# Substitutions in a minibinder against a Jiella head-tail adaptor protein

Target, the head-tail adaptor protein from Jiella (possibly a single domain of it): MAEAGLLNERIAFDEKVATQGEGGGTVSGFAEQFVVAARRRYLRGGEGVQAARLEGRQPVVLTIRRSSQSQGITPEWRARDARSGVVYEIRSVEPSEDRRDLDLLCEVENP

Starting binder: QPAEALTEDERRRLRRLLMRAARRAFDIGERSGGSDSELNALFYEFYRRYMAARSRGDYEELRRVRDDFEALLQ

Predicted complex (target, then binder):
């Protein structure tokens, strides 16, 4: 279980939704569902080296509390840093062994 | 002859196996005996093969990735 003091990031979770575009057509978009505290982890060994190995894309693990809100997250959703706006593509969502947290394997494109 | 597409159960198992590798490399939850460089290398190789095979629809390779890494990640 992640200790509360380690959940230092604010991460928004946006559901993928179909909406009507301004021209009348259907477009895919995202609607923010909630913002929660999260822990963000990177692989040990430096972000620059990891990005070069994956062609500028970096795997990241976000850990959040399991809750009635977070139970609905699927890989079609997106995670987004509420402060910076950085978007994370969700690749896998798995509960922790004690099932009190969710671990999300995500990928982010680094500039 | 083309290989059959992965079933939903096969896709789910691959995602869970990838998360197991990630947890070891990111030092999440489970204690592992491997060095940081060994665990990182295992995750990188798994992730690279998985994403490449997935992007080109190479279902034979996806099954090989599953089999190779299931043995390594017991």
């Amino acid at each position: 279980m992640a200790e509360a003091g380690l959940l230092n990031e604010r991460i928004a979770f946006d559901e993928k939704v179909a909406t009507q575009g301004e021209g009348g057509g259907t477009v895919s978009g995202f609607a923010e569902q909630f913002v929660v505290a999260a822990r963000r982890r990177y692989l040990r060994g430096g972000e620059g080296v990891q990005a070069a190995r994956l062609e500028g894309r970096q795997p990241v693990v976000l850990t959040i509390r399991r809750s009635s809100q977070s139970q609905g997250i699927t890989p079609e959703w997106r995670a987004r840093d509420a402060r910076s706006g950085v978007v994370y593509e969700i690749r896998s969502v798995e509960p922790s062994e004690d099932r009190r947290d969710l671990d999300l394997l995500c990928e982010v494109e680094n500039p | 002859q083309p290989a059959e597409a992965l079933t939903e159960d096969e896709r789910r198992r691959l995602r869970r196996l990838l998360m197991r590798a990630a947890r070891r490399a990111f030092d999440i939850g489970e204690r592992s005996g491997g060095s940081d460089s060994e665990l990182n290398a295992l995750f990188y190789e798994f992730y690279r093969r998985y994403m490449a095979a997935r992007s080109r629809g190479d279902y034979e390779e996806l099954r090989r990735v599953r089999d190779d890494f299931e043995a390594l990640l017991q």

Every structure and outcome below is a computed prediction, and none comes from an experiment.

## 1. Arg24Lys

Arg24Lys is predicted to be tolerated, ranking about level with the starting design, which remains the baseline. Arg24, in the binder's first helix, only grazes target Arg44, and lysine makes no lasting contact. There seems to be little to lose here.

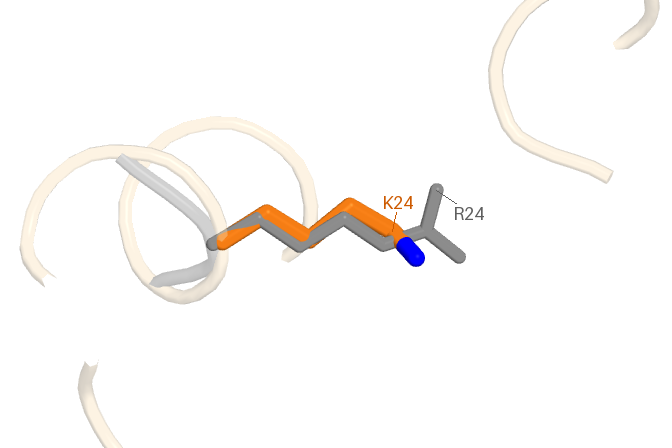
Arg24Lys, with no target residue near enough to draw; close-ups show the old side chain in gray, the new one in orange and target residues in blue. Throughout, dashed lines are the polar contacts of just the one model drawn; the text goes by what most predictions agree on, which may be fewer bonds.

## 2. Met51Val

Met51Val is expected to enhance affinity and becomes the baseline. In the second helix, methionine brushes target Arg91 and Glu107, while the shorter valine brushes Arg57 and Glu107. These faint contacts do not explain the gain. A small resettling may contribute: binder Asn40 and Tyr44 reach target Leu43 and Pro59 respectively, while Leu18 and Phe43 leave target Leu105.

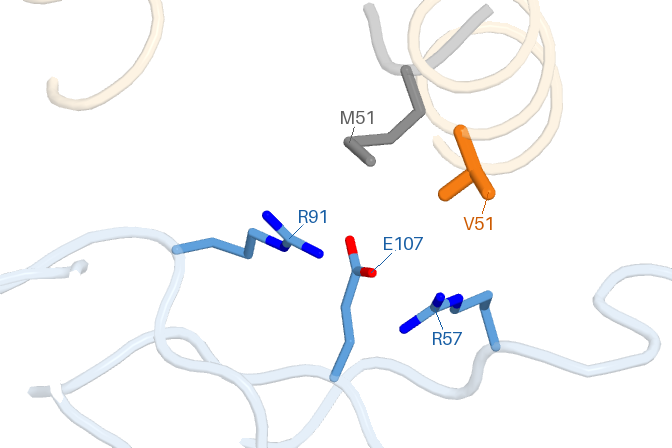
Met51Val with target Arg57, Arg91 and Glu107.

## 3. Met19Gln

Met19Gln ranks worse and is dropped. From the first helix, methionine lies across target Ser92, Glu94, Asp103, Leu104 and Leu105. Glutamine hydrogen-bonds to Ser92 and still touches Glu94, but loses the rest. A polar amide is apparently a poor exchange for a flexible, nonpolar chain spread over these strands.

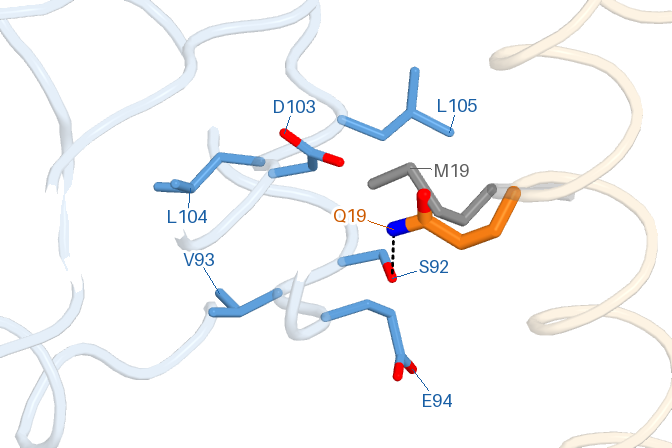
Met19Gln with target Ser92, Glu94, Asp103, Leu104 and Leu105.

## 4. Phe26Tyr

The predicted effect of Phe26Tyr is neutral, so the baseline keeps phenylalanine. This first-helix ring nestles among target Arg41, Tyr42, Leu43, Pro59, Val60 and Val61. Tyrosine retains much of that seat but loses Pro59 and Val60. Binder Ile28 also leaves the target, while binder Glu30 gains a salt bridge to target Arg39. The site appears to accept a hydroxyl without rewarding it.

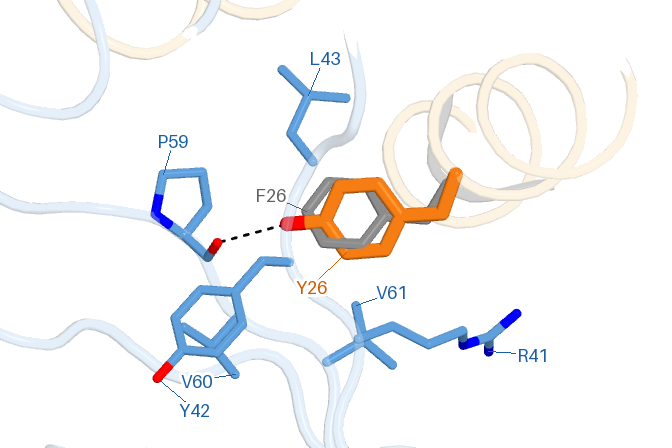
Phe26Tyr with target Arg41, Tyr42, Leu43, Pro59, Val60 and Val61.

## 5. Asn40Phe

Asn40Phe brings a large predicted loss and is discarded. Asparagine, early in the second helix, touches target Leu43 and hydrogen-bonds to the backbone of Arg44. Phenylalanine rests against both residues but cannot make that bond. The ring may be too bulky beside this target loop to repay the lost polar contact.

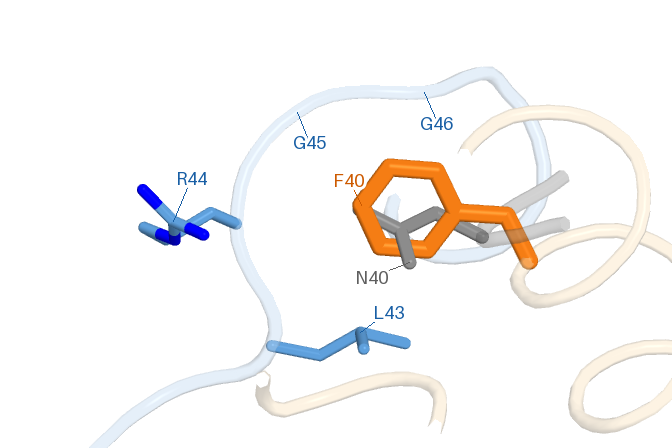
Asn40Phe with target Leu43, Arg44, Gly45 and Gly46.

## 6. Arg54Lys

Arg54Lys is expected to reduce affinity, and the baseline stands. In the second helix, Arg54 leans on target Arg91 and forms a salt bridge with Glu107, despite the positive charges of Arg57 and Arg91 nearby. Lysine holds no contact. In this background, losing the salt bridge probably costs more than is saved by easing repulsion.

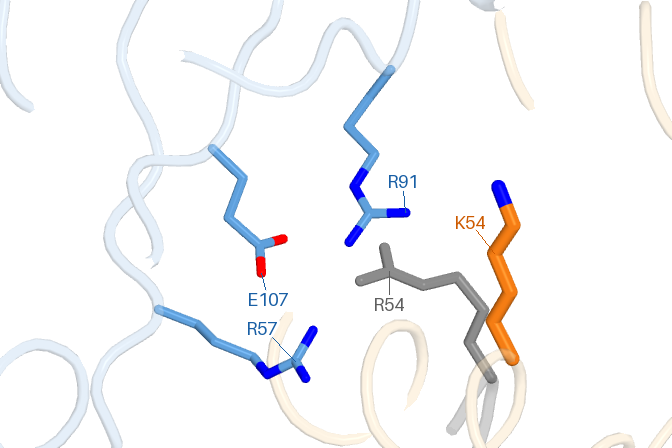
Arg54Lys with target Arg57, Arg91 and Glu107.

## 7. Arg31Ser

Arg31Ser leaves the ranking essentially unchanged and is not adopted. Neither side chain engages the target consistently from this spot at the end of the first helix, which probably explains why size and charge matter so little.

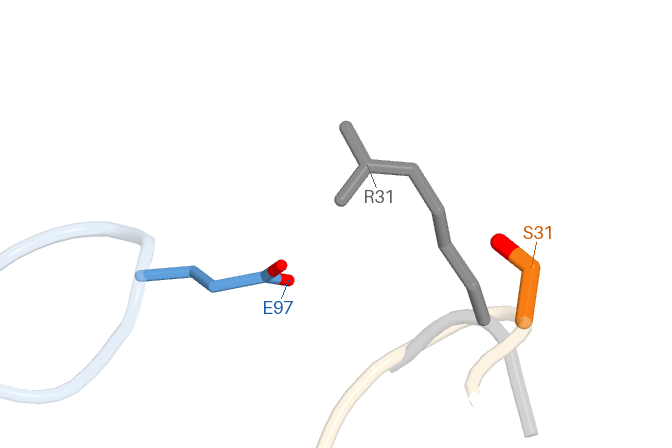
Arg31Ser with target Glu97.

## 8. Ala22Gly

Ala22Gly is predicted to be severely damaging, so alanine stays. Its methyl group sits against target Leu105, a contact that glycine cannot make, and binder Met19 also loses target Ser92. Glycine is a poor helix former, so the substitution may both open a gap at the interface and loosen the first helix.

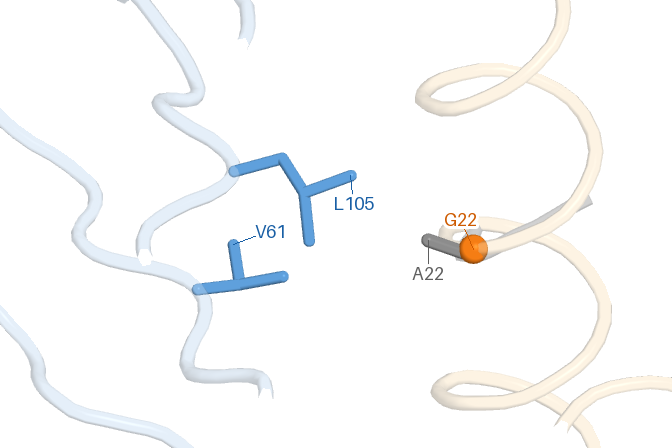
Ala22Gly with target Val61 and Leu105.

## 9. Ala41Glu + Tyr47Phe

Ala41Glu + Tyr47Phe gives a predicted gain, and both second-helix substitutions enter the baseline. Tyr47 contacts target Pro59 and hydrogen-bonds to Glu107. Phenylalanine gives up the bond but still touches both residues and adds Arg91 and Leu105, suggesting that a nonpolar ring suits this patch. Ala41 only skims target Val49, and glutamate extends that light contact to Gly46 and Gly48.

Elsewhere, binder Asp27 and Glu30 form salt bridges with target Arg41 as binder Ile28 moves away, and binder Asp36 hydrogen-bonds to the backbone of target Gly46. The credit cannot be divided between the substitutions.

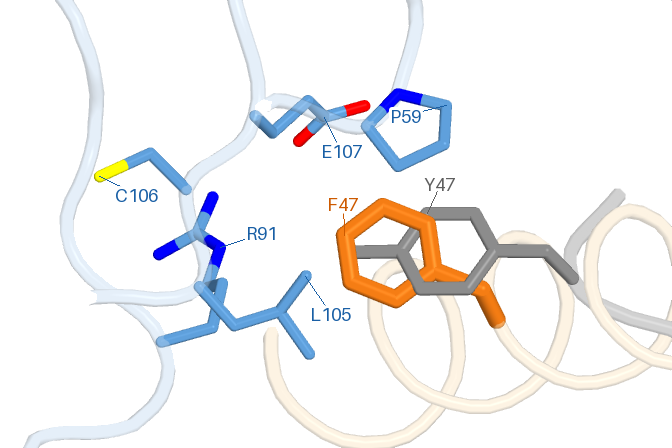
Tyr47Phe with target Pro59, Arg91, Leu105 and Glu107.

## 10. Asn40Ile + Phe43Trp + Arg54Lys

Asn40Ile + Phe43Trp + Arg54Lys is predicted to be advantageous, and the whole set is carried forward. All lie in the second helix. Ile40 trades the hydrogen bond to the backbone of target Arg44 for packing against Leu43 and Gly45. Trp43 keeps phenylalanine's contacts with target Pro59 and Leu105 and extends to Leu43. In the first helix, Arg15 switches from target Ser92 to a salt bridge with Glu94, and Leu18 regains target Leu105.

Lys54 again makes no lasting contact. Although this substitution ranks worse alone in variant 6, the arginine it now replaces lacks the Glu107 salt bridge and merely sits near the positive target Arg91, so it may have become dispensable. Broader nonpolar packing plausibly helps, but no substitution is isolated here.

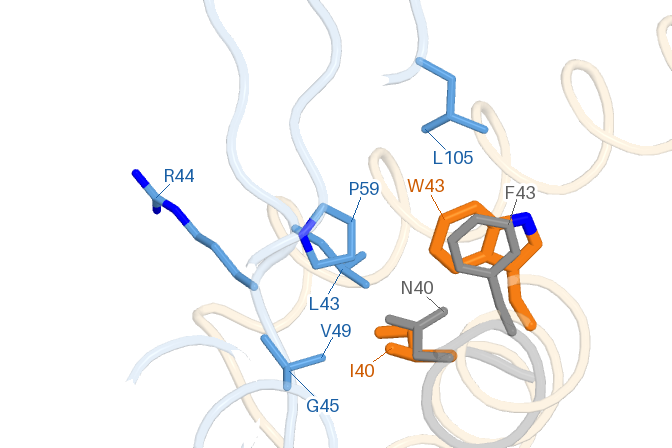
Asn40Ile and Phe43Trp with target Leu43, Arg44, Gly45, Val49, Pro59 and Leu105.

## 11. Arg15Leu + Glu30Ala

Arg15Leu + Glu30Ala ranks far worse and is rejected. It removes salt bridges from both ends of the first helix's binding face: Arg15 with target Glu94, and Glu30 with target Arg41. Leu15 touches target Arg91 instead, while Ala30 has no partner. The binder shifts, and its Phe26 loses target Arg41, Tyr42 and Pro59. The charge pairs may hold the helix in register, though their separate roles are unresolved.

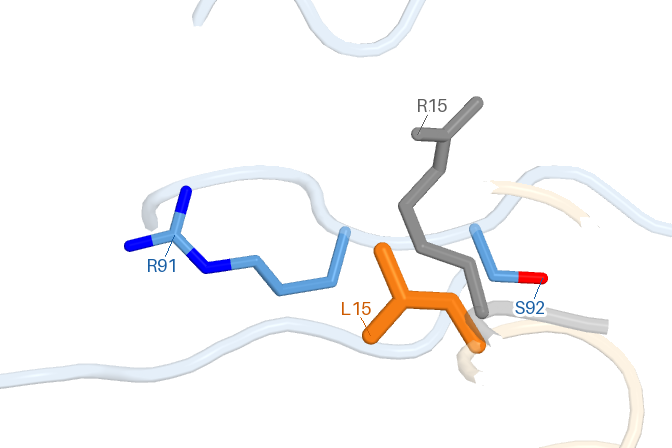
Arg15Leu with target Arg91 and Ser92, the old binder overlaid on the new pose.

## 12. Ile40Leu + Glu41Lys + Tyr50Arg

The predicted effect of Ile40Leu + Glu41Lys + Tyr50Arg is strongly negative, and the baseline is retained. Leu40 meets target Val49 in place of Leu43 and Gly45. Lys41 loses glutamate's hydrogen bond to the backbone of target Glu47. Farther along the second helix, Arg50 only grazes target Arg91, as tyrosine does. Binder Arg15 also loses its salt bridge. A looser hold on the target loop, or extra positive charge facing an arginine-rich surface, could be responsible.

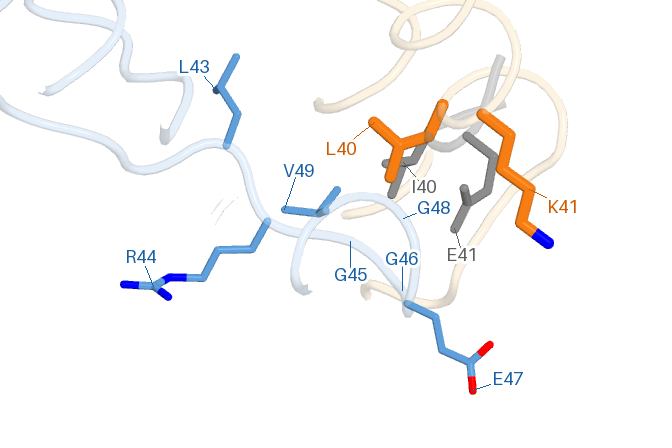
Ile40Leu and Glu41Lys with target Leu43, Gly45, Glu47 and Val49.

## 13. Gly34Leu

Gly34Leu is predicted to be highly damaging and is not kept. Gly34 lies in the loop joining the binder's helices, in glancing contact with target Arg44, Gly45 and Gly46. With leucine, the binder cannot be placed reliably on the target. A side chain may crowd the facing loop, or the turn may need backbone angles that favor glycine.

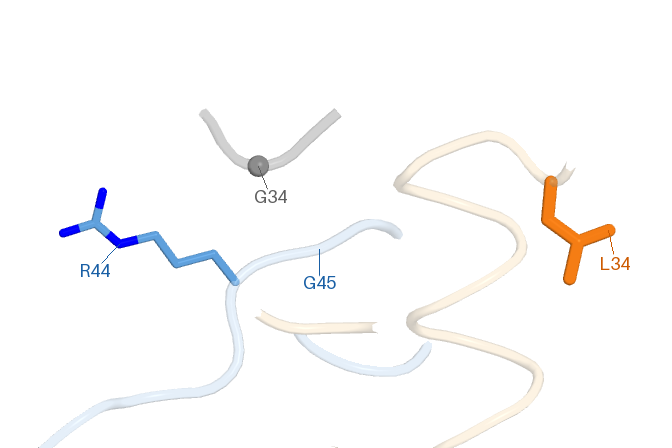
Gly34Leu with target Arg44 and Gly45, the variant overlaid on the earlier design's pose.

## 14. Glu30Lys + Tyr44Arg + Phe47Arg

A large predicted loss rules out Glu30Lys + Tyr44Arg + Phe47Arg. In the baseline, Glu30 pairs with target Arg41, Tyr44 covers target Gly48, Ala52 and Pro59, and Phe47 lies against target Pro59, Arg91, Leu105 and Glu107. The variant has no dependable binding geometry, so its contacts cannot be read. Reversing a paired charge and putting arginines on largely nonpolar surface are both plausible causes.

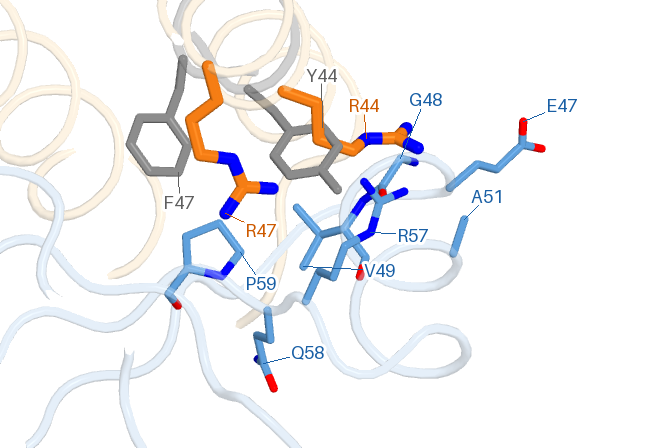
Phe47Arg and Tyr44Arg with target Gly48, Val49, Arg57 and Pro59, the variant overlaid on the earlier design's pose.

## 15. Glu30Met + Tyr50Leu

Glu30Met + Tyr50Leu is expected to reduce affinity sharply and is set aside. Methionine cannot replace the salt bridge from Glu30 to target Arg41, while Tyr50 has only slight contact with target Arg91 to lose. The binder's placement becomes uncertain. Every variant that removes Glu30 fares badly, which hints that its charge matters, but each also carries other substitutions.

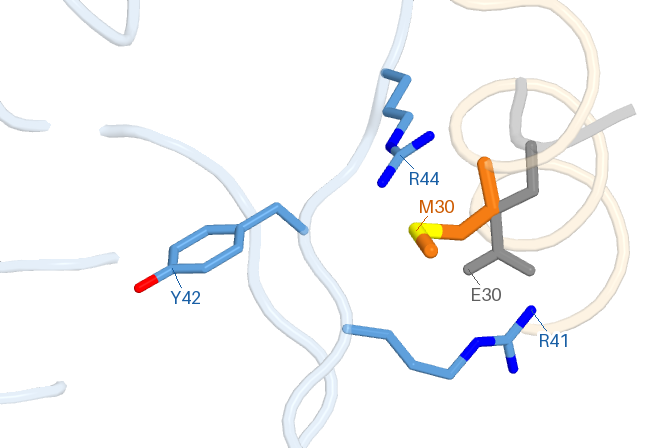
Glu30Met with target Arg41, Tyr42 and Arg44, the variant overlaid on the earlier design's pose.

## 16. Arg48Phe

Arg48Phe ranks worse, so the baseline keeps arginine. In the second helix, Arg48 lies against target Arg57 despite their shared positive charge. Phenylalanine removes that repulsion and adds Gln58, Pro59 and Glu107, so the local contacts do not explain the loss. The cost may arise elsewhere: binder Arg15 loses its salt bridge to target Glu94, and Ile40 leaves target Gly45.

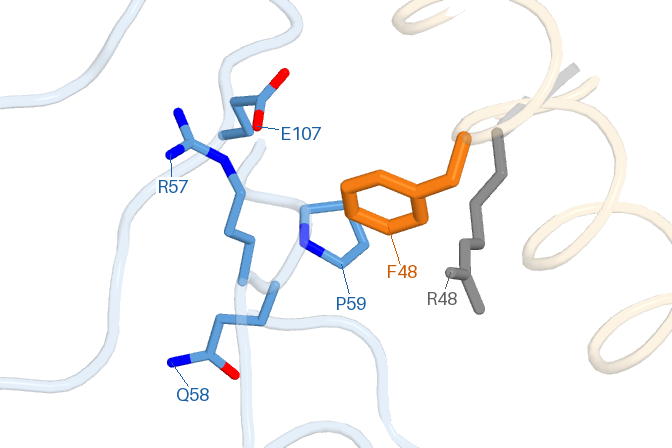
Arg48Phe with target Arg57, Gln58, Pro59 and Glu107.

## 17. Leu18Phe + Asp27Glu

Leu18Phe + Asp27Glu produces a steep predicted loss and is dropped. In the first helix, Leu18 touches target Leu105 and Asp27 forms a salt bridge with target Arg41, while neither replacement holds a contact. Binder Glu30 also loses target Arg41, and Ile40 and Glu41 lose contacts with the target loop. Each substitution preserves chemical character but adds size, so fit may be the problem at either position.

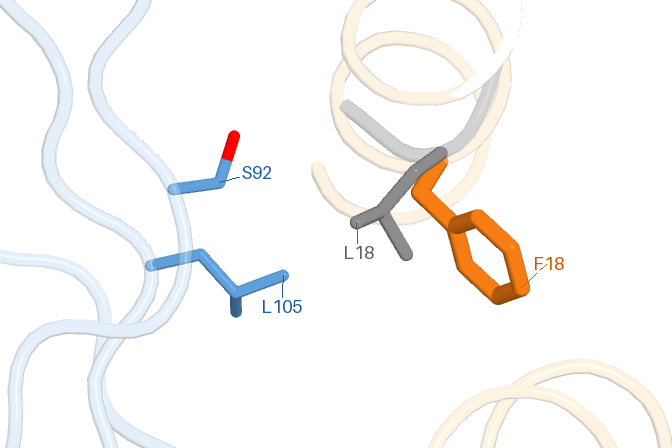
Leu18Phe with target Ser92 and Leu105.

## 18. Gly34Tyr

Gly34Tyr ranks far below the baseline and is discarded. Glycine lets the binder's loop skim target Arg44, Gly45 and Gly46, whereas tyrosine, like leucine, leaves the complex without a trustworthy arrangement. Similar results from aromatic and aliphatic side chains suggest a need for space or backbone freedom.

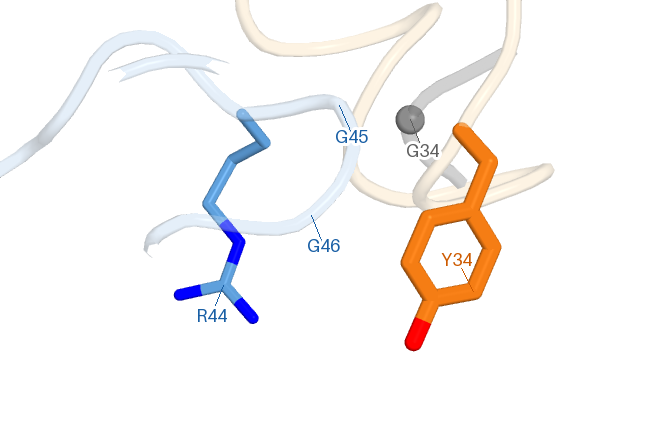
Gly34Tyr with target Arg44, Gly45 and Gly46, the variant overlaid on the earlier design's pose.

## 19. Met19Thr + Asp36Asn

Met19Thr + Asp36Asn is expected to reduce affinity greatly, and the baseline is unchanged. Like glutamine earlier, Thr19 hydrogen-bonds to target Ser92 and touches Glu94, but loses Asp103 and Leu105. In the binder's loop, Asn36 brushes target Gly46 and Glu47 just as aspartate does. Binder Ile40, Glu41 and Val51 also lose contacts. Variant 3 makes position 19 the likelier cause, though removing the charge of Asp36 may contribute.

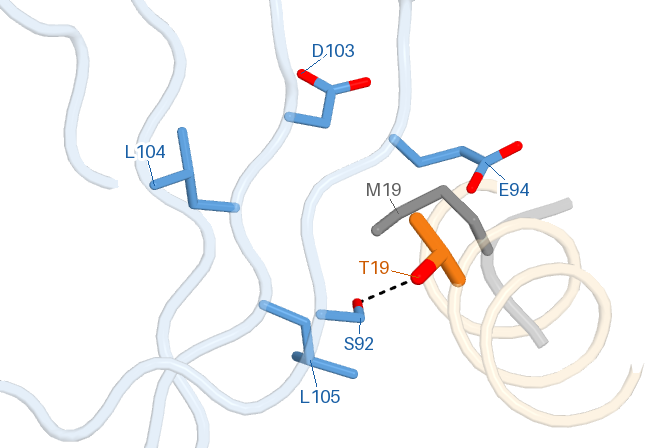
Met19Thr with target Ser92, Glu94, Asp103, Leu104 and Leu105.

## The best design and what the target favors

The best design is variant 10, which carries Asn40Ile + Ala41Glu + Phe43Trp + Tyr47Phe + Met51Val + Arg54Lys. It ranks far better than the start, and its interface is predicted with confidence.

Final binder: QPAEALTEDERRRLRRLLMRAARRAFDIGERSGGSDSELIELWYEFFRRYVAAKSRGDYEELRRVRDDFEALLQ

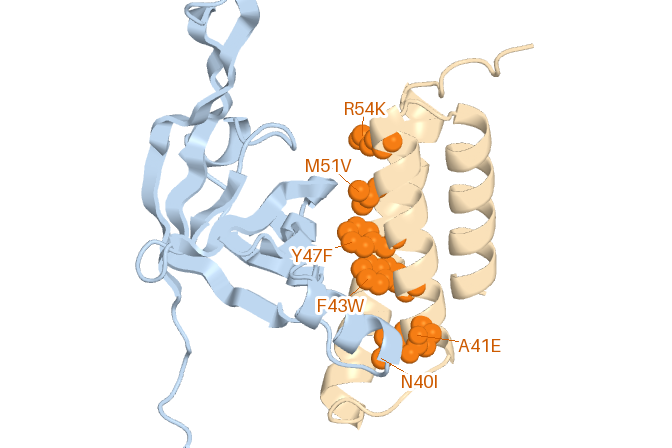
The whole final complex, with the target in pale blue, the binder in pale orange and side chains that differ from the start as orange spheres.

The predictions favor a nonpolar core over target Leu43, Pro59 and Leu105. The binder's first helix supplies Leu18, the long, flexible Met19 and an aromatic ring at 26, where phenylalanine and tyrosine rank alike. Alanine is strongly preferred to glycine at 22. The second helix supplies Ile40 and the rings of Trp43, Tyr44 and Phe47, although these were tested only in combinations. Farther along, valine is favored over methionine at 51.

Around that core, the favored design matches the target's charges. Binder Arg15 pairs with target Glu94, Arg23 with target Asp103, and Asp27 and Glu30 with target Arg41. Binder Glu41 adds a hydrogen bond to the backbone of target Glu47. Positions 24 and 31 tolerate the substitutions tried, while the value of arginine at 54 seems to depend on whether it reaches target Glu107.

The predictions argue against bulky replacements for Gly34, polar residues at 19, and phenylalanine at 40 or 48. Combined variants also warn against removing the flanking salt bridges or putting positive charge into the aromatic core. Overall, they favor side chains that fit this surface while leaving the neighboring contacts in place.